# Side-chain substitutions in a minibinder against a Scytonemataceae nuclease

The site on this Scytonemataceae nuclease posed a problem of mixed chemistry. It consisted largely of loops, where a tryptophan, a proline and a leucine lay among acidic and polar side chains. A binder had to cover the nonpolar groups while accommodating their charged neighbours.

Target sequence: MNRTEVAAKLQEAASGVFMPSESESPFEGVYWQASQGSVTPQEILELTGHPQDASVEIVDLDYLFRNLAAEQEWHDDQQKEDVKKYKKLIDTLKTYLTDIQVYRIGKRNIDVYIIGKTEEGDYQGLSTKVVET

Starting design, a helical minibinder of 93 residues: DVDLRDLRDFERDEERLVRMIEDFIREKLEEEGIDVDDEAVRELIRDSVRFGVRDFLRIVGASGDPRSSRDVYEDFYFFALMLFKAVKRQAAR

Predicted structure:
């Protein structure tokens, strides 16, 4: 499956899905060719236009969604629907990408990059934003 | 810090957690322009927070595995934030 087909699958799964924090941000598509280098903390800062001294935290995909992808008794109806959307988004990411890593860049205003490898050896995924105190 | 493996701490921690989350939610609702002194809103906050906190403590206690202090704090904060969002939607009715 090529870059455009993967992007369409990710966009379909991310449509109307928001990453909750003090803000609520949608997911945007991301793509980097392997010729731009491996995705490391230093390289992701350069690729995303962040200062080289910006904070970078790496977490697993399941960890990122640990509080989102499970229904709770106190959830309202909207939150119960959102759990279904997060599960579908996670499944879609794992279906089309391998070696998925999550990069959280910054402190209070955090840019989040969910990046995996494509069949062609490039890097593709989604980005969003969170605001944390 | 909450130590959920001690029943005495559990009961005391629940009351403390309820107050903390009620204060958090009240402050956030005020920022949104909601009248937190309205009796219906006060009852909504009280009922939602007590239910949510009992459920949160039950889940954390049932995990069985020790969590780091940081993970517990982050999960608690996120729980409070999501509970606020649910309360806000209901209060806006």
């Amino acid at each position: 499956m090529n870059r455009t087909e993967v992007a369409a699958k990710l966009q379909e799964a991310a449509s109307g899905v928001f990453m909750p924090s003090e803000s609520e941000s949608p997911f945007e598509g991301v793509y980097w060719q392997a010729s731009q280098g491996s995705v490391t903390p230093q390289e992701i800062l350069e690729l995303t236009g962040h200062p080289q001294d910006a904070s970078v935290e790496i977490v697993d995909l399941d960890y990122l969604f640990r509080n989102l992808a499970a229904e709770q008794e106190w959830h309202d109806d909207q939150q119960k629907e959102d759990v279904k959307k997060y599960k579908k988004l996670i499944d879609t990411l794992k279906t089309y990408l391998t070696d998925i890593q999550v990069y959280r860049i910054g402190k209070r205003n955090i840019d989040v990059y969910i990046i995996g490898k494509t069949e062609e050896g490039d890097y593709q995924g989604l980005s969003t934003k969170v605001v944390e105190t | 810090d909450v130590d959920l493996r001690d029943l005495r701490d559990f009961e005391r921690d629940e009351e403390r957690l309820v107050r903390m989350i009620e204060d958090f939610i009240r402050e956030k609702l005020e920022e949104e322009g909601i009248d937190v002194d309205d009796e219906a809103v006060r009852e909504l906050i009280r009922d939602s927070v007590r239910f949510g906190v009992r459920d949160f403590l039950r889940i954390v206690g049932a995990s069985g595995d020790p969590r780091s202090s940081r993970d517990v704090y982050e999960d608690f904060y996120f729980f409070a934030l999501m509970l606020f969002k649910a309360v806000k939607r209901q209060a806006a009715r």

All structures and outcomes were computed, with predicted complexes assessed at the interface, and none was measured. Each design was built from, and compared with, the best one so far, the incumbent. Residues belong to the binder unless marked as the target's.

## 1. Ser48Val/Met82Asp

Ser48, in helix 3, had no stable target contact. Met82, in helix 4, lay against target Pro20, Trp74 and Gln79. The substitutions were predicted to compromise affinity severely, and the starting design remained the incumbent. No reliable binding pose emerged, possibly because a carboxylate was costly to bury in methionine's largely nonpolar pocket.

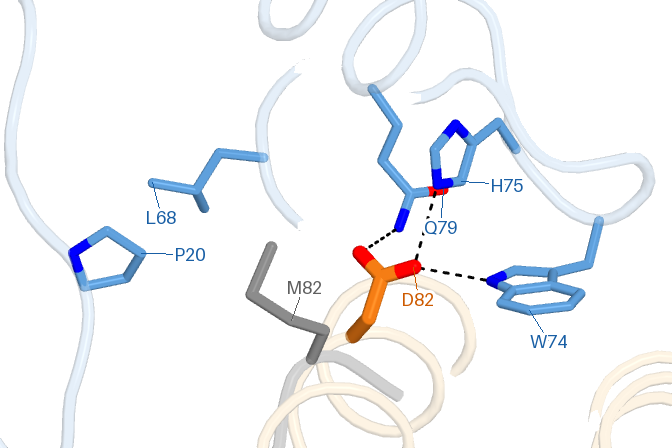
Met82Asp near target Pro20, Trp74 and Gln79, with the old side chain gray, the new one orange and target residues blue. Throughout, dashed lines are the polar contacts of just the one model drawn; the text follows the consensus of the predictions, so the two can differ.

## 2. Tyr73Lys/Leu81Ile

Both positions lay in helix 4, Tyr73 without a lasting contact and Leu81 against target Ser21 and Glu22. Versus the incumbent, this design was predicted to bind better, and both substitutions were carried forward.

Lys73 made no steady contact, and Ile81 touched only target Ser21. Helix 1, however, joined the interface: Leu4 met target Glu22 and Thr133, and Arg8 hydrogen-bonded to the backbone of that threonine. These helix 1 contacts may have outweighed the loss of a salt bridge between Glu74 and target Arg66.

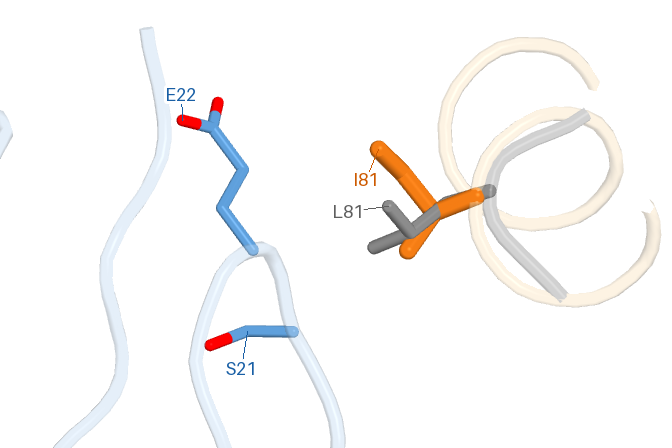
Leu81Ile beside target Ser21 and Glu22.

## 3. Tyr77Arg/Phe84Arg

In helix 4, Tyr77 hydrogen-bonded to target Glu22 and rested against it and target Glu132, while Phe84 had no regular partner. The computed call was that binding went down. Neither arginine engaged the target steadily, despite the nearby acids, and the Leu4 and Arg8 contacts disappeared. Positive charge appeared a poor replacement for the tyrosine's packing and hydrogen bond.

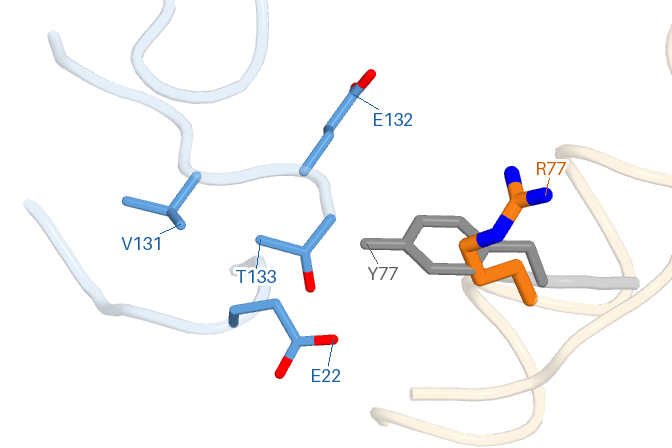
Tyr77Arg with target Glu22, Glu132 and Thr133.

## 4. Asp55Lys/Phe84Arg

Asp55, in helix 3, touched target Trp74 and sat near the like charge of target Glu73. Phe84 had no steady contact. Introducing this pair gave a predicted decline in binding. Lys55 formed a salt bridge with target Glu73 but left the tryptophan, Arg84 only grazed target Glu22, and the helix 1 contacts were lost. The new ion pair probably gave too little in return.

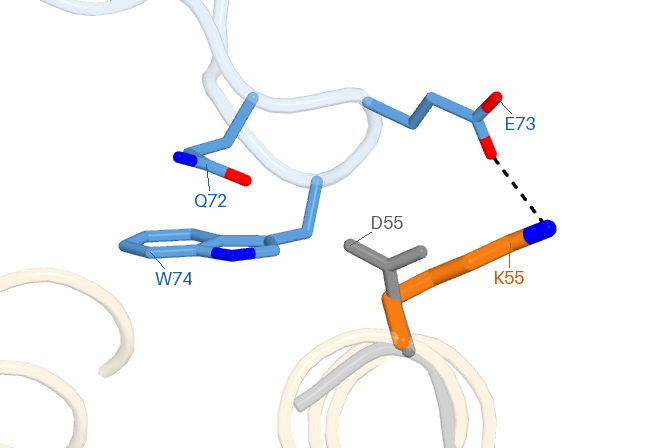
Asp55Lys beside target Glu73 and Trp74.

## 5. Glu31Arg/Phe78Gln

Glu31, in helix 2, had no stable contact, whereas Phe78, in helix 4, covered target Pro20, Asn67 and Leu68. Predicted affinity was flagged as sharply down. Arg31 found no partner. Gln78 hydrogen-bonded to target Asn67 but left the proline and leucine, and helix 1 disengaged. An amide was probably a poor substitute for a ring on this nonpolar patch.

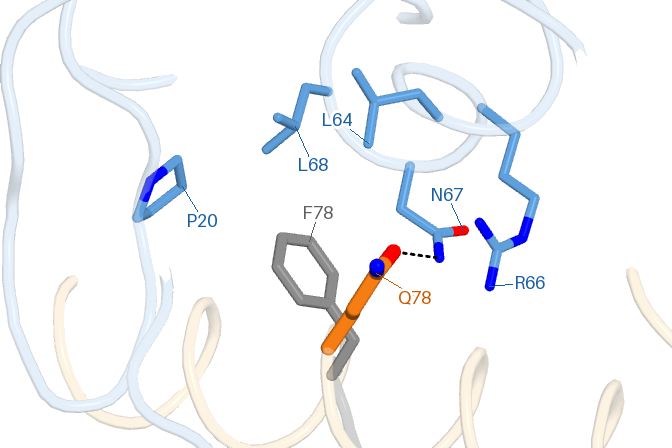
Phe78Gln among target Pro20, Asn67 and Leu68.

## 6. Met82Asp/Lys85Gln

Met82 lay among target Pro20, Trp74 and Gln79. One turn along, Lys85 formed a salt bridge with target Glu24 and a hydrogen bond to the backbone of target Ser21. Carrying both substitutions, the binder was expected to attach far less firmly.

Asp82 hydrogen-bonded to target His75 and Gln79 but no longer reached the proline. Gln85 lost the lysine's interactions and only brushed target Gln79. The new hydrogen bonds apparently could not repay the lost packing and charge pairing.

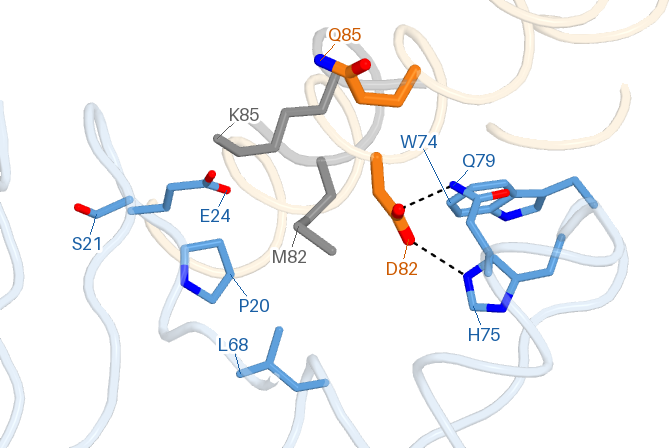
Met82Asp/Lys85Gln with target Pro20, Ser21, Glu24, Trp74 and Gln79.

## 7. Glu31Arg/Met82Asp

Here the methionine contacting target Pro20, Trp74 and Gln79 was replaced together with the noncontacting Glu31. The pair was predicted to compromise affinity heavily. Asp82 again traded proline packing for hydrogen bonds, Arg31 remained unengaged, and the helix 1 contacts vanished. Large losses alongside three different partners implicated Met82Asp, although it was not tested alone.

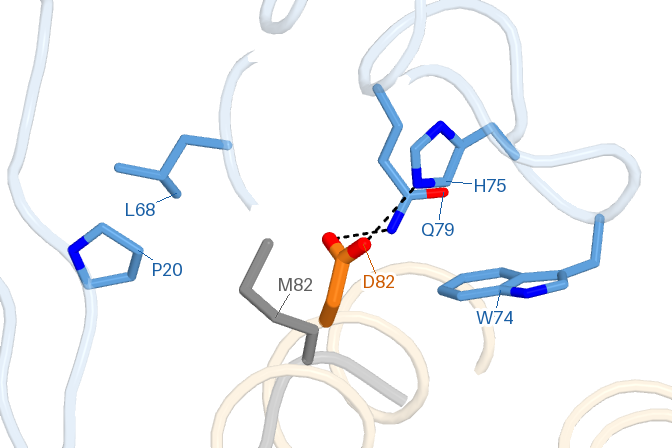
Met82Asp near target Pro20, Trp74, His75 and Gln79.

## 8. Arg58Leu/Phe79Arg

Arg58, in helix 3, only skimmed target Glu73, and Phe79, in helix 4, rested on target Trp74. Relative to the incumbent, the design was predicted to bind much worse. Leu58 made no steady contact, and the helix 1 contacts were lost. Arg79 still lay on the tryptophan, but its charged group may have suited this aromatic cluster less well than a phenyl ring.

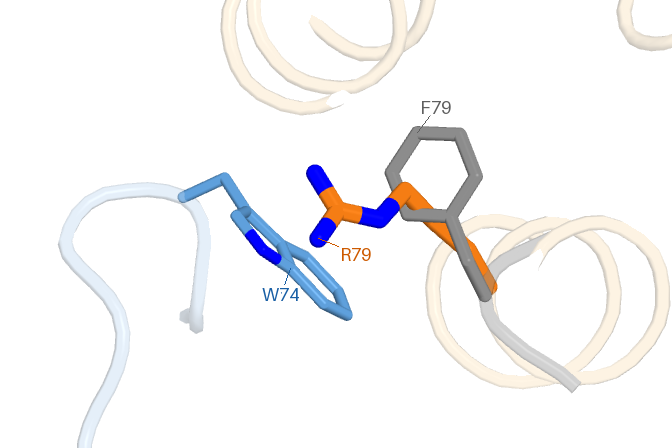
Phe79Arg against target Trp74.

## 9. Gly52Ala/Met82Phe

Gly52, in helix 3, was in marginal contact with target Trp74, which Met82 touched along with target Pro20 and Gln79. The prediction for this pair was reduced binding. Ala52 reached the tryptophan, and Phe82 met target Leu68 and Trp74, but the proline contact and the helix 1 contacts went missing. Nonpolar character alone seemed insufficient, perhaps because flexible methionine fitted better than a rigid ring.

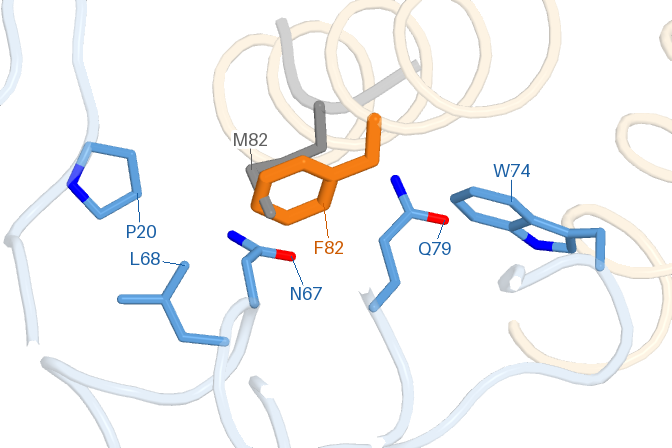
Met82Phe among target Pro20, Leu68, Trp74 and Gln79.

## 10. Asp75Ile/Leu83Glu

In helix 4, Asp75 paired with target Arg66 and hydrogen-bonded to target Asn67, while Leu83 lay against target Trp74. Introducing these substitutions produced a steep predicted decline in binding. The complex could not be modelled with confidence. Either change was a plausible cause, since one removed an arginine's charge partner and the other put an acid at a nonpolar contact.

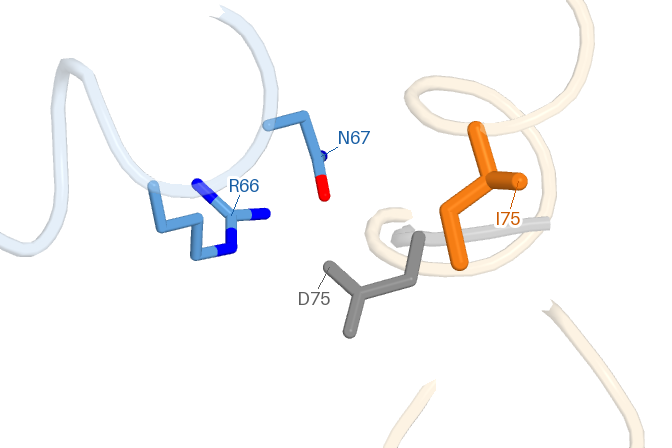
Asp75Ile beside target Arg66 and Asn67.

## 11. Asp75Tyr/Lys85Val

Asp75 engaged target Arg66 and Asn67, and Lys85 engaged target Ser21 and Glu24. Computed affinity was marked down. The pose shifted: Tyr75 hydrogen-bonded to target Gln72 and Trp74, Val85 merely rested on target Glu24, and the helix 1 contacts disappeared. The original salt bridges had probably helped to hold the binder in register.

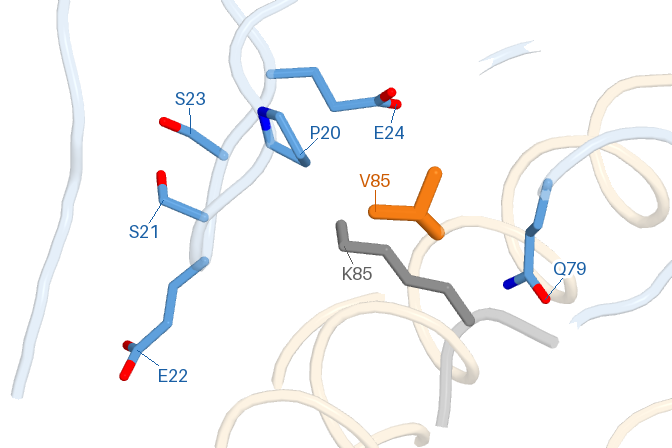
Lys85Val with target Ser21 and Glu24.

## 12. Leu83Thr/Ala86Arg

Leu83 touched target Trp74, and Ala86, further along helix 4, touched target Asp76. With these substitutions, the binder was predicted to attach much less firmly. Arg86 added hydrogen bonds to target Gln79 and the backbone of target Trp74, but Thr83 lost the tryptophan and Arg8 lost its hydrogen bond. Reduced nonpolar cover of the indole may have outweighed the polar gains.

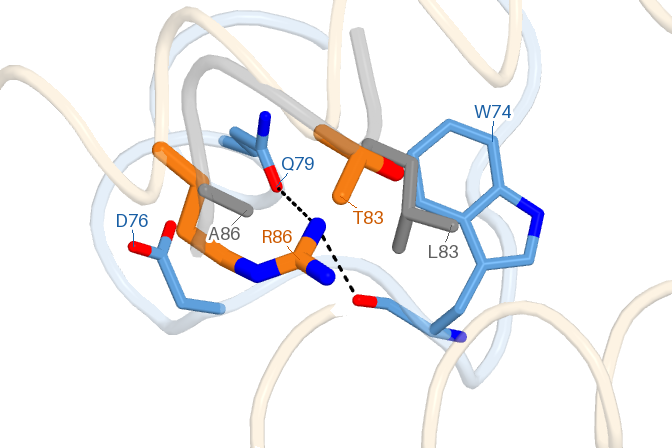
Leu83Thr/Ala86Arg with target Trp74, Asp76 and Gln79.

## 13. Phe51Leu/Tyr77Phe

Phe51, in helix 3, lay against target Glu73 and Trp74, and Tyr77 hydrogen-bonded to target Glu22. The substitutions were predicted to weaken affinity. Leu51 kept the same partners. Phe77 touched target Glu22 and Thr133 but lacked the hydroxyl needed for the hydrogen bond, and helix 1 disengaged. The missing hydroxyl or the smaller side chain at 51 could have been responsible.

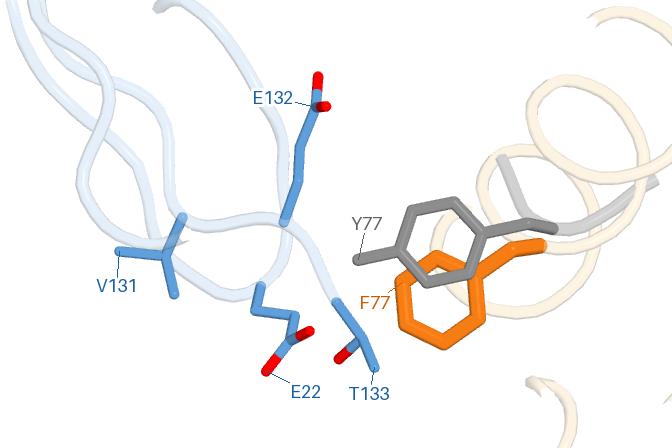
Tyr77Phe near target Glu22, Glu132 and Thr133.

## 14. Tyr77Arg/Leu83Val

Tyr77 contacted target Glu22 and Glu132, and Leu83 contacted target Trp74. Against the incumbent, this design was expected to bind far worse. Arg77 scarcely reached target Thr133, and the helix 1 contacts were lost. Val83 still met the tryptophan, but being shorter and less favorable in a helix, it may have compounded the loss of the tyrosine.

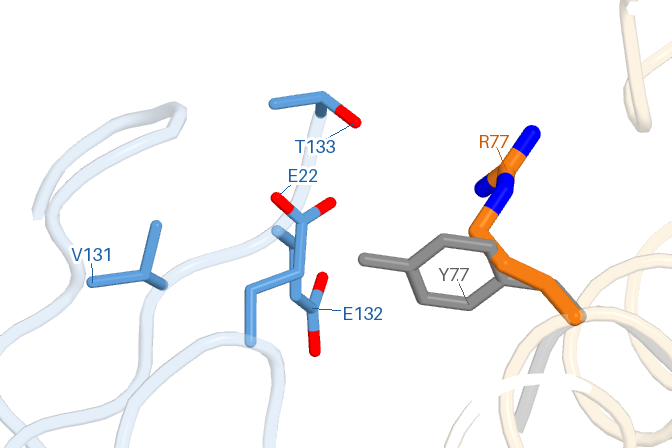
Tyr77Arg beside target Glu22 and Thr133.

## 15. Leu4Tyr/Glu22Ile

Leu4, in helix 1, rested on target Glu22 and Thr133. The binder's own Glu22, in helix 2, had no stable contact. The computed call was that binding went up, and this design became the incumbent.

Tyr4 kept the same partners and Ile22 gained none, so the contacts did not explain the improvement. The ring may have offered a broader packing surface, or removing an acid may have helped against an acidic site.

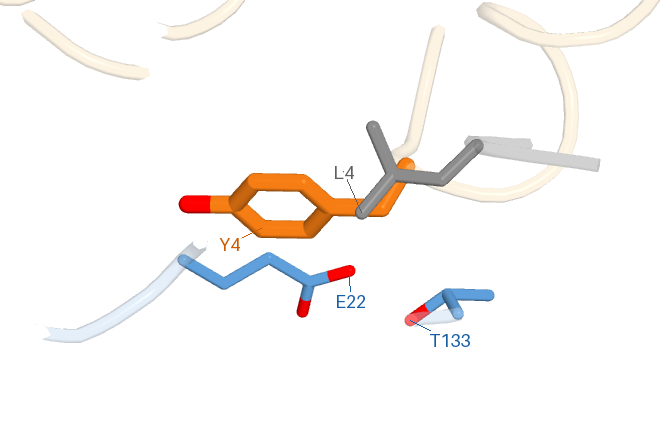
Leu4Tyr against target Glu22 and Thr133.

## 16. Asp55Lys/Ala86Gln

Asp55 lay beside target Glu73 and Trp74, and Ala86 touched target Asp76. Introducing the pair brought a modelled decline in binding. Lys55 touched both of its predecessor's neighbours, and Gln86 hydrogen-bonded to target Gln79 and the backbone of target Trp74. However, Phe51 and Leu83 both came off the tryptophan, suggesting that the longer side chains disturbed the packing around it.

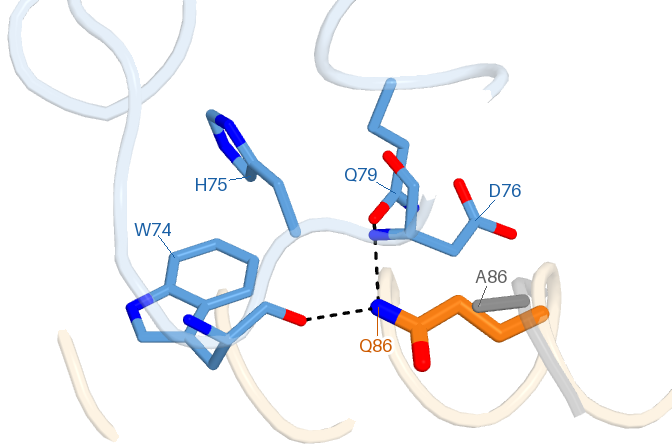
Ala86Gln with target Trp74, Asp76 and Gln79.

## 17. Ser48Val/Phe51Leu

Ser48 had no regular partner, while Phe51 covered target Glu73 and Trp74. Predicted affinity was flagged as greatly reduced. Val48 and Leu51 only grazed the tryptophan, and Tyr4 and Arg8 lost their contacts. Helix 3 may have seated poorly, and Ser48Val, also present in design 1, could have contributed to both large losses.

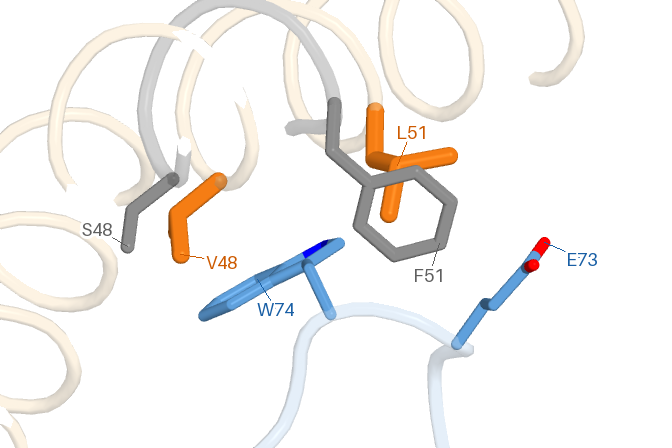
Ser48Val/Phe51Leu near target Glu73 and Trp74.

## 18. Glu32Met/Phe51Leu

Glu32, in helix 2, made no lasting contact, and Phe51 lay on target Glu73 and Trp74. Carrying these substitutions, the binder was predicted to attach less firmly. Met32 stayed unengaged and Leu51 retained both partners, so the contacts offered no clear explanation. Leucine may have covered the indole less effectively than an aromatic ring.

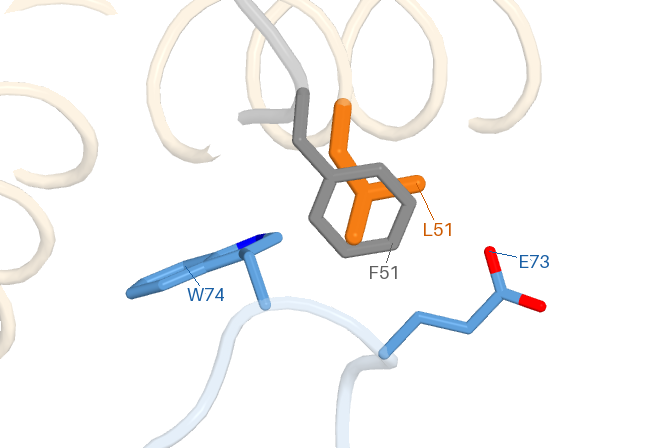
Phe51Leu beside target Glu73 and Trp74.

## 19. Phe51Leu/Lys85Gln

Phe51 touched target Glu73 and Trp74, and Lys85 held target Ser21 and Glu24. The substitutions were predicted to compromise affinity substantially. Leu51 had no steady contact, Gln85 only brushed target Glu24 and Gln79, and the Tyr4 and Arg8 contacts disappeared. Weakening separate parts of the interface together probably accounted for the size of the loss.

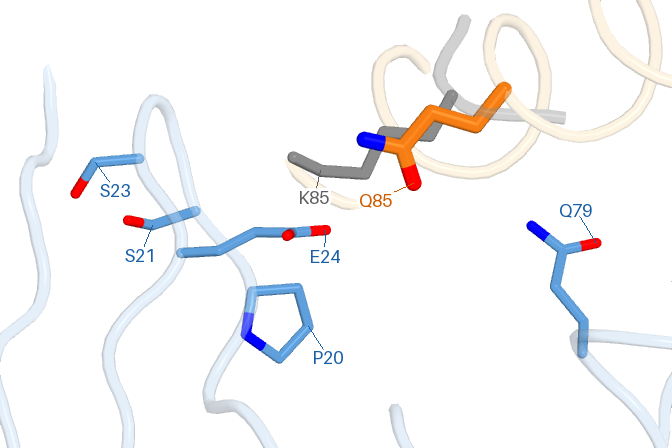
Lys85Gln with target Ser21, Glu24 and Gln79.

## The best design and what the target favored

Design 15 was the best overall, carrying Leu4Tyr/Glu22Ile/Tyr73Lys/Leu81Ile. It was predicted to bind better than the starting design, with a confidently modelled interface.

Final sequence: DVDYRDLRDFERDEERLVRMIIDFIREKLEEEGIDVDDEAVRELIRDSVRFGVRDFLRIVGASGDPRSSRDVKEDFYFFAIMLFKAVKRQAAR

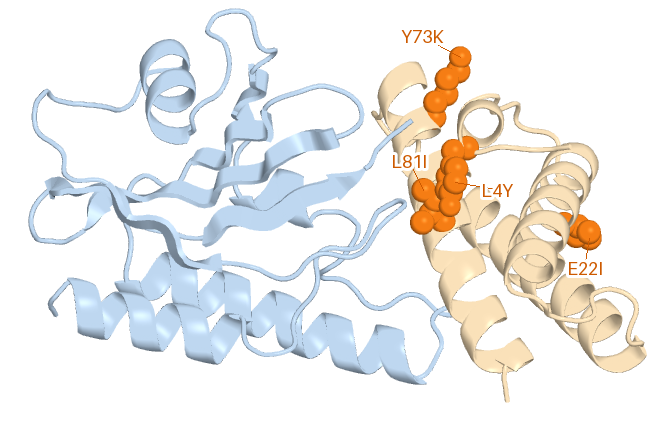
The final complex, with the target pale blue, the binder pale orange and side chains that differ from the start shown as orange spheres.

Because substitutions came in pairs, individual preferences remained inferences. The predictions favored a nonpolar core: Phe51, Phe79, Met82 and Leu83 around target Trp74, with Phe78 and Met82 covering target Pro20. Aromatic rings were preferred at 51, 78 and 79, flexible methionine at 82 and leucine at 83.

Around this core, they favored specific polar partners: Asp75 for target Arg66 and Asn67, Lys85 for target Ser21 and Glu24, and Tyr77, with both ring and hydroxyl, for target Glu22. Asp71 with target Tyr63 and Arg89 with target Asp76 also contributed contacts but were never varied. Helix 1 extended the interface through Tyr4, Arg5 and Arg8 at target Thr133, and most weaker designs lost contacts there.

The predictions disfavored charged, polar or smaller side chains in the core, removal of the salt bridges at 75 and 85, and longer side chains at 55 and 86. New hydrogen bonds or ion pairs did not compensate when packing on the target's tryptophan or proline was lost.